The target is a DUF5615 domain-containing protein from bacteria.

Target sequence: MRLFIDECLSPTFARQLAELGHDAIHPLHGGRRGQLDHTVKDACIAEDRVIVTENVGDFKALLGKEPIHPGLIALPQTGRVQGWALILAALAFLERQGRDPMDALVNHCLEFDETGKPRLHPLFAPD

Starting nanobody, numbered sequentially along the chain: QVQLVESGGGLVQAGGSLRLSCAASGSTVSDYIIGWYRQAPGKQRELVAAITTSGGTAYADSVKGRFTLSRDNAKNTVYLQMNSLKPEDTAVYYCNVLLSSQYWGQGTQVTVSS

The predicted pose of the binder on its target:
Amino acid sequence: MRLFIDECLSPTFARQLAELGHDAIHPLHGGRRGQLDHTVKDACIAEDRVIVTENVGDFKALLGKEPIHPGLIALPQTGRVQGWALILAALAFLERQGRDPMDALVNHCLEFDETGKPRLHPLFAPD
Amino acid sequence: QVQLVESGGGLVQAGGSLRLSCAASGSTVSDYIIGWYRQAPGKQRELVAAITTSGGTAYADSVKGRFTLSRDNAKNTVYLQMNSLKPEDTAVYYCNVLLSSQYWGQGTQVTVSS
């Protein structure tokens, strides 16, 4: 997958994803520190990158205004151990959809319920 | 609703090993992300290891390379193999469904003597 790891998340996630063969970046490594959320959103759309973030409300609002976007993986506030377990669960869930994980996330948000079960739902532009 | 019971704790010398068990009932353990937590006296409970439904694992830096998670679906049980134990690993160990904050068992005491 092609992924952008939000600045508030650990940069270790981008390295761990790269070890699994994914194209993942974190702002610390890409010279993108301190960028505004709308700048991040525009870059991720242009580069076809799924956004991974704890800042769920802001990115849902930004992506929801777009007619097409690569999608969002929304994490609860988390440390490195929990965050990595949830990223692994998201990847495994998307791979089980029987299609390209990137295609499954187009105009969608992947979240987790209170038991840690992945939920994939549409992320639409507001009426 | 899944119920989880911890066991396998005890007293062990530094450098020793223990295997903790997280036995599930009422539901299939492989349907959940299972975390092992520990709490030392006067400290907050911390997540040290997690195993996903697909068998992916995550570890805290303090235990990485020493602790290993596994799951036996036939026994409906998650195991935490703890090797090269240190006195700082002394705590009550709990297993729980990741993101669940409501259902904590009694835990199992691990004591590592120097």
């Amino acid at each position: 997958m092609r992924l952008f790891i939000d600045e508030c998340l650990s940069p270790t996630f981008a390295r761990q994803l790269a070890e699994l063969g994914h194209d993942a970046i974190h702002p610390l490594h890409g010279g993108r520190r301190g960028q505004l959320d709308h700048t991040v959103k525009d870059a991720c759309i242009a580069e076809d990158r799924v956004i991974v973030t704890e800042n769920v409300g802001d990115f849902k609002a930004l992506l929801g205004k777009e007619p097409i976007h690569p999608g969002l993986i929304a994490l609860p506030q988390t440390g490195r151990v929990q965050g990595w377990a949830l990223i692994l669960a998201a990847l495994a869930f998307l791979e089980r959809q029987g299609r390209d994980p990137m295609d499954a996330l187009v105009n969608h948000c992947l979240e987790f319920d209170e038991t840690g079960k992945p939920r994939l739902h549409p992320l639409f532009a507001p009426d | 609703q899944v119920q989880l019971v911890e066991s396998g704790g005890g007293l062990v010398q530094a450098g020793g090993s223990l295997r903790l068990s997280c036995a599930a009932s009422g539901s299939t353990v492989s349907d959940y992300i299972i975390g092992w937590y520990r709490q030392a006296p006067g400290k907050q409970r911390e997540l040290v290891a997690a195993i996903t439904t697909s068998g992916g694992t995550a570890y805290a830096d303090s235990v990485k390379g020493r602790f290993t998670l596994s799951r036996d679906n036939a026994k409906n049980t998650v195991y935490l193999q703890m090797n090269s134990l240190k006195p700082e690993d002394t705590a009550v160990y709990y297993c729980n469904v990741l993101l669940s904050s409501q259902y904590w068992g009694q835990g199992t005491q691990v004591t590592v003597s120097s």

All structures and binding outcomes described here are computed predictions rather than experimental measurements.

## Step 1: Position 56

The first mutation is G to N at position 56, in the nanobody's CDR2, where glycine only grazes target L88. It is predicted to weaken binding, and the starting sequence remains the working design. N56 makes fuller contact with L88, but a polar amide is a poor partner for leucine, and glycine's backbone freedom may also be missed.

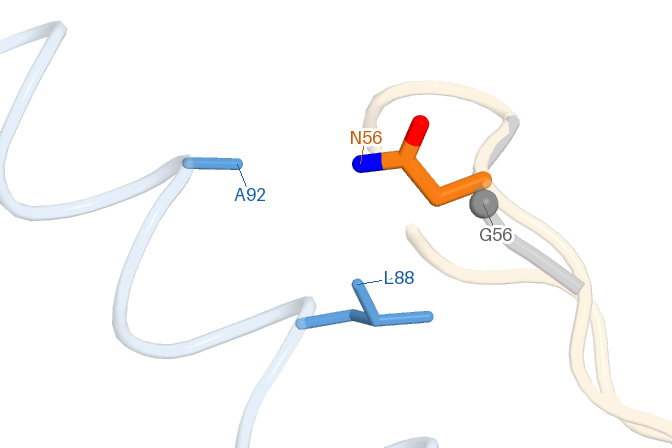
G to N at position 56 beside L88 and A92, with the old residue gray, the new one orange and target residues blue. The close-ups each come from a single predicted structure, whose polar contacts are dashed; some don't hold up in repeat predictions, and the text doesn't count them.

## Step 2: Position 98

In CDR3, L98 lies against Q82 and L86 on a target helix. Changing L to K at position 98 is predicted to be strongly deleterious, so leucine stays. The variant has no reliably modelled binding mode. It probably loses a close nonpolar fit with L86, and burying a charge there would add to the cost.

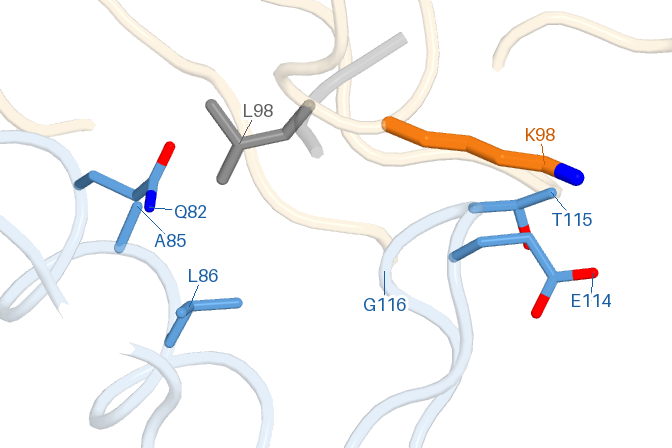
L to K at position 98, laid onto the earlier design's pose, near target Q82, A85 and L86.

## Step 3: Position 32

The mutation Y to L at position 32 replaces a CDR1 residue that has no consistent contact with the target. It is predicted to be neutral and is not adopted. Leucine does not engage the target either, which probably explains the indifference.

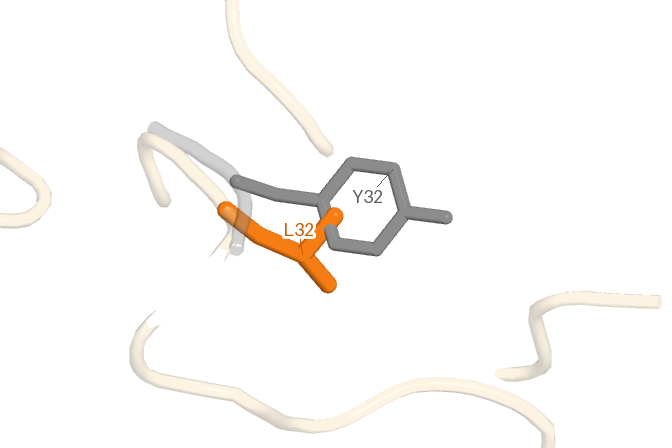
Y to L at position 32, with no target residue close enough to draw.

## Step 4: Position 99

L99 of CDR3 nestles among target P76, Q82, L86 and G116. The mutation L to S at position 99 is predicted to weaken binding greatly and is discarded. The complex can no longer be modelled with confidence. Serine is likely too short and too polar to fill the space between the target's helix and its neighboring loop and strand.

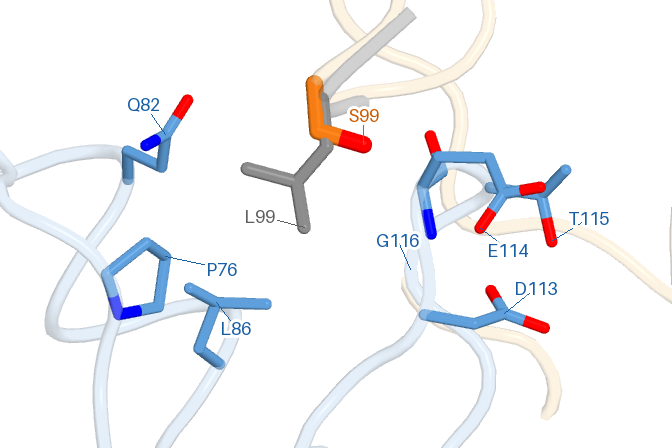
L to S at position 99, laid onto the earlier design's pose, near target P76, Q82, L86 and G116.

## Step 5: Position 58

Next comes A to F at position 58, in CDR2, where the alanine methyl meets target V81, W84 and A85. The mutation is predicted to be highly deleterious, and alanine is retained. No dependable arrangement of the two proteins emerges. Although the patch is hydrophobic, it probably sits too close to the nanobody backbone to admit a phenyl ring.

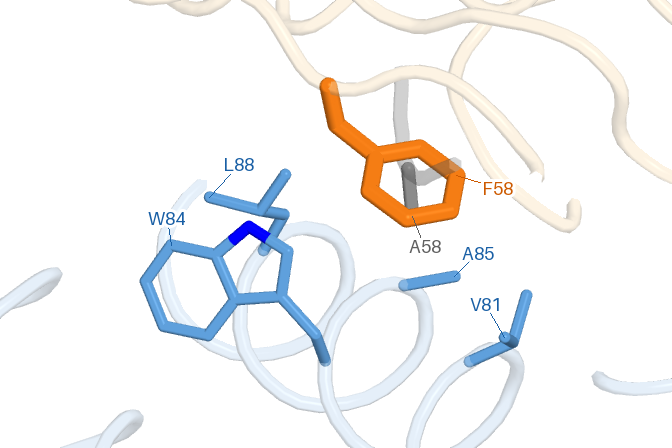
A to F at position 58, with target V81, W84, A85 and L88.

## Step 6: Position 33

I33 of CDR1 rests against G116 in a target strand. With I to W at position 33, binding is predicted to weaken sharply, and the working design is unchanged. The variant's placement on the target becomes uncertain. Glycine has no side chain, so its partner fits directly against backbone, and the broad indole is unlikely to reproduce isoleucine's fit.

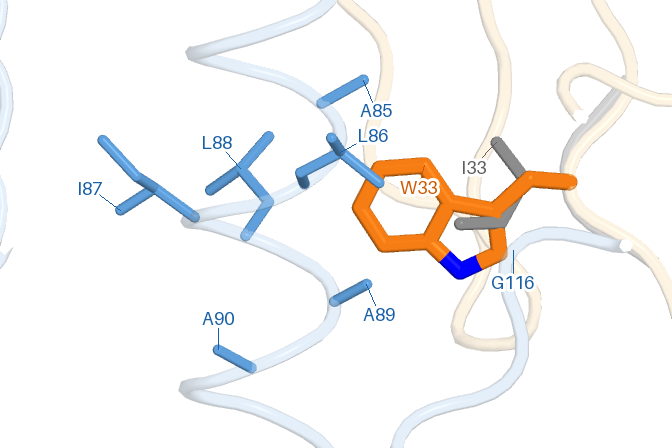
I to W at position 33, laid onto the earlier design's pose, near target A85, L86, A89 and G116.

## Step 7: Position 97

The mutation V to I at position 97 alters a CDR3 residue that touches T115 in a target loop. It is predicted to strengthen binding and enters the working design. I97 has the same partner. Isoleucine keeps valine's branching next to the backbone and adds one carbon, which plausibly covers more of the threonine's nonpolar surface without disturbing CDR3.

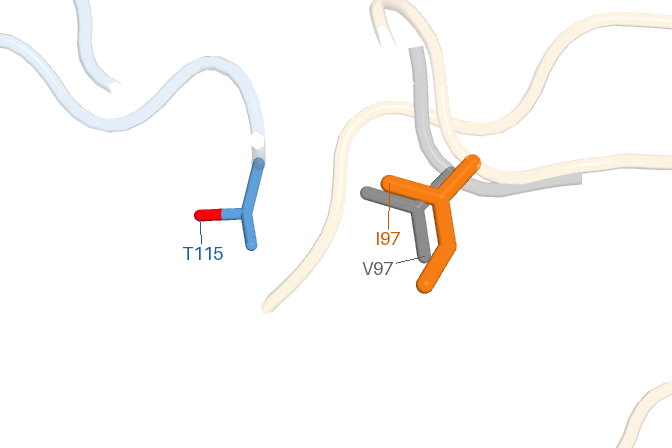
V to I at position 97, beside target T115.

## Step 8: Position 54

S54, in CDR2, brushes target A92 and R96. Changing S to Y at position 54 is predicted to be deleterious, so serine stays. Y54 lies against both residues and forms a hydrogen bond with R96, gains that do not explain the result. One possibility is that immobilizing and desolvating a flexible arginine costs more than the bond repays.

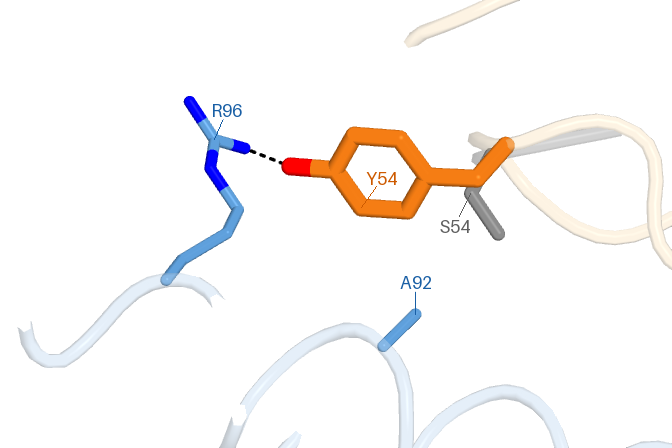
S to Y at position 54, with target A92 and R96.

## Step 9: Position 33

The mutation I to L at position 33 puts an isomer in place of the side chain facing target G116. It is predicted to weaken binding and is set aside. L33 still meets G116, but the nanobody's L98 loses its contact with target L86. Moving the branch point seems to disturb nearby packing, suggesting that shape matters here as well as size.

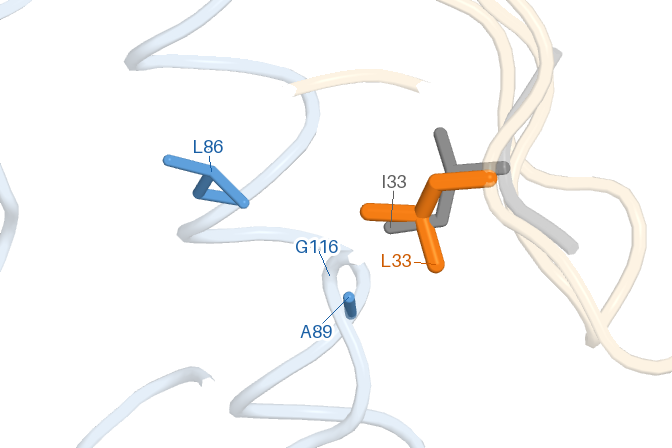
I to L at position 33, with target L86, A89 and G116.

## Step 10: Position 99

In the current working design, L99 contacts target P76, Q82 and L86. The mutation L to A at position 99 is predicted to be severely deleterious and is dropped. As with serine, no trustworthy complex is obtained. Since alanine is nonpolar, the likely common cause is the loss of leucine's bulk.

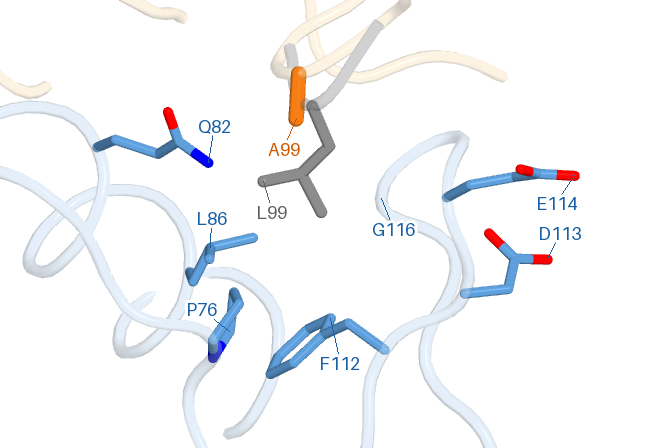
L to A at position 99, near target P76, Q82, L86 and G116.

## Step 11: Position 57

T57 of CDR2 makes only glancing contact with target W84 and L88. Changing T to M at position 57 is predicted to leave binding about the same, and threonine is kept. Methionine skims the same residues, so its extra length apparently buries little additional surface.

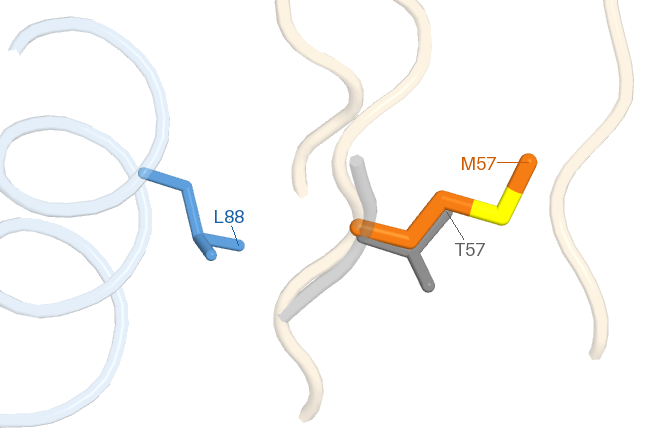
T to M at position 57, beside target L88.

## Step 12: Position 52

The mutation T to M at position 52 affects the CDR2 residue that sits against A85 on the target helix. Binding is predicted to weaken markedly, so T52 remains. The variant cannot be positioned with any certainty. A small target residue lets the nanobody approach closely, probably leaving room for a compact threonine but not a long methionine.

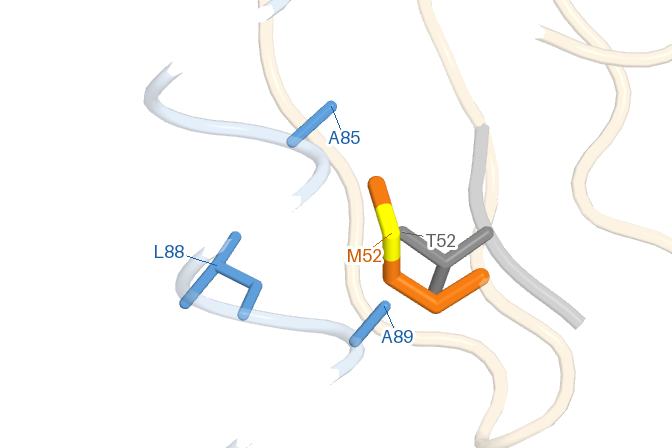
T to M at position 52, with target A85, L88 and A89.

## Step 13: Position 98

With L to P at position 98, a cyclic residue replaces the leucine that touches target Q82 and L86. This mutation is predicted to be strongly deleterious and is not kept. The modelled complex is unreliable. Proline lacks leucine's reach toward L86, and its constrained backbone may also distort CDR3.

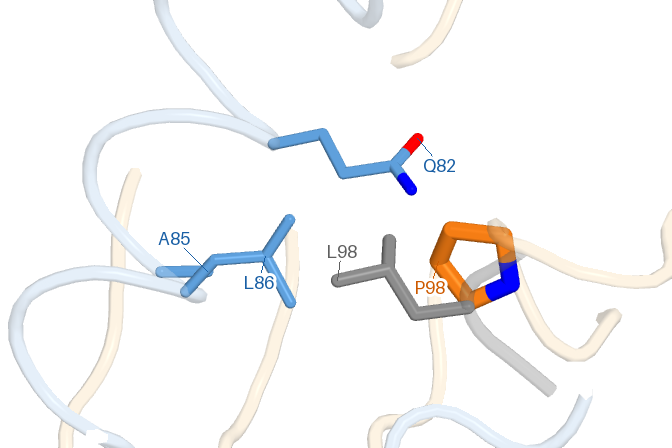
L to P at position 98, with target Q82, A85 and L86.

## Step 14: Position 98

The mutation L to A at position 98 trims the same side chain facing target Q82 and L86 to a methyl. It is predicted to weaken binding greatly, and leucine again stays. No convincing bound arrangement is found. Alanine brings neither lysine's charge nor proline's rigidity, so the missing leucine packing best accounts for all three results.

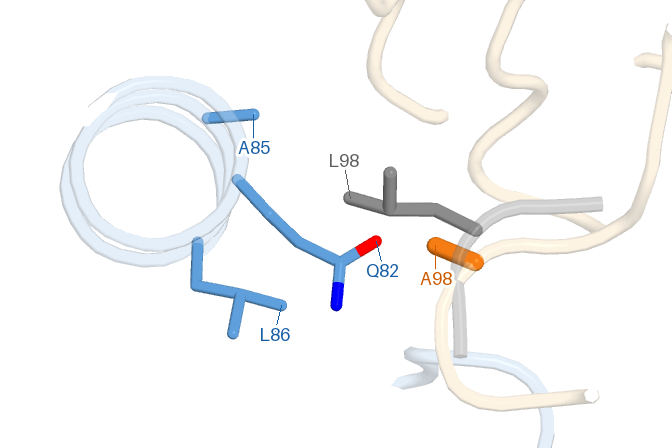
L to A at position 98, with target Q82, A85 and L86.

## Step 15: Position 102

Q102, in CDR3, has no persistent partner on the target. The mutation Q to K at position 102 is predicted to be beneficial and joins I97 in the working design. K102 makes no lasting contact either, but the nanobody's Y32 now lies against target K117. The effect may be indirect, through a shift in the loops or attraction to the nearby acidic target residues D113 and E114, though the contacts do not establish a cause.

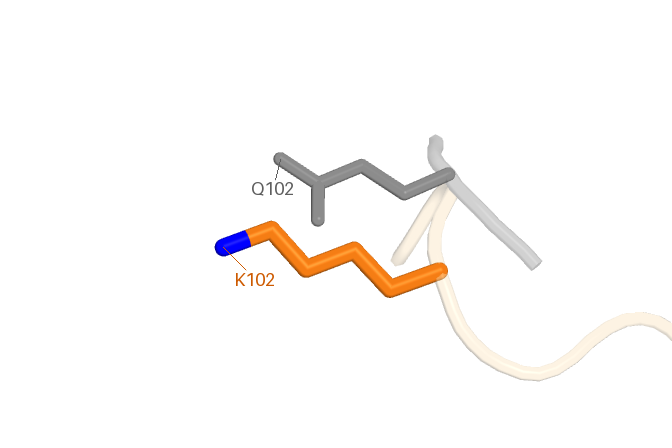
Q to K at position 102, with no target residue near enough to draw.

## Step 16: Position 33

The mutation I to L at position 33 is now tested alongside K102, with the isoleucine still resting on target G116. It is predicted to be deleterious, and I33 is retained. L33 only grazes target L86, A89 and G116. Elsewhere, nanobody Y32 parts from target K117, L98 from L86, and L99 from G116. Isoleucine's shape thus appears to help seat both CDR1 and CDR3.

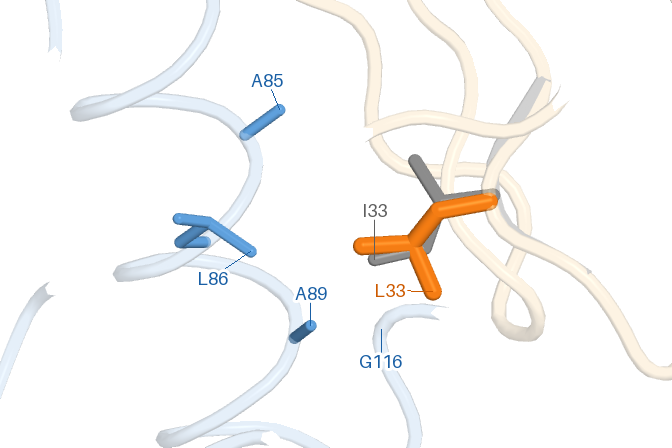
I to L at position 33, with target A85, L86, A89 and G116.

## Step 17: Position 58

The mutation A to F at position 58 is repeated in the working design carrying I97 and K102, where alanine still meets target V81, W84 and A85. It is predicted to weaken binding drastically and is rejected. Once more the binding mode is unresolved, suggesting that the changes in CDR3 do nothing to relieve crowding at this CDR2 site.

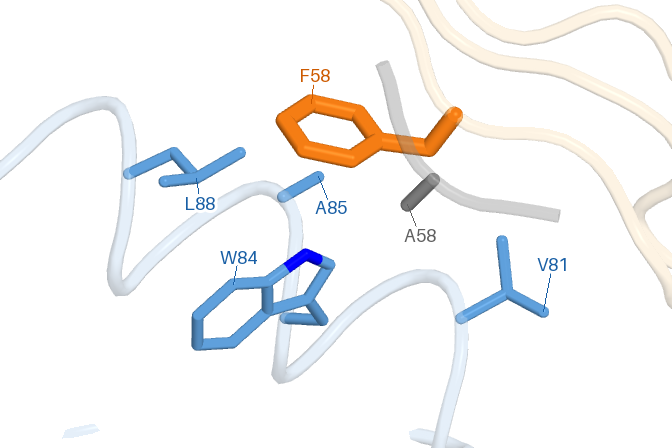
A to F at position 58, near target V81, W84, A85 and L88.

## The resulting design

The best design carries V to I at position 97 and Q to K at position 102. It is predicted to bind far more strongly than the starting nanobody, and its interface is modelled with confidence.

Final sequence: QVQLVESGGGLVQAGGSLRLSCAASGSTVSDYIIGWYRQAPGKQRELVAAITTSGGTAYADSVKGRFTLSRDNAKNTVYLQMNSLKPEDTAVYYCNILLSSKYWGQGTQVTVSS

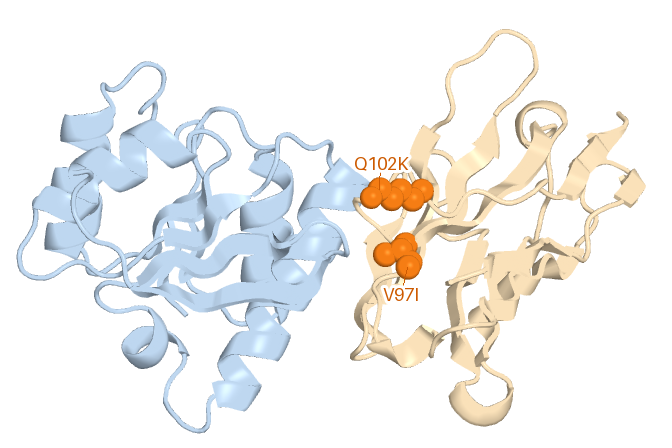
The final complex, with the target pale blue, the nanobody pale orange and the side chains that differ from the start as orange spheres.

The predictions favor a close, largely nonpolar fit to the target's helical surface and the adjoining segment from T115 to K117. They favor leucine at nanobody positions 98 and 99, both against target Q82 and L86, with L99 also reaching P76 and G116. Isoleucine is preferred at position 33 against G116, and at position 97 against T115. Compact residues suit the closest approach to the helix: T52 on target A85, and A58 on V81, W84 and A85.

In the nanobody framework, L47 covers target V81 and Q82, and D61 forms a salt bridge with R80. This suggests a hydrophobic and an acidic side chain respectively, although neither position is varied. Lysine is favored at position 102 without touching the target, and nanobody Y32 ends up against target T115 and K117.

The predictions argue against shortening either CDR3 leucine, putting charge or proline at position 98, enlarging positions 52 and 58, or altering the shape of I33. Larger residues at peripheral positions 54 and 56 add contact yet are predicted to weaken binding, so preserving the central fit appears to matter more than widening the interface.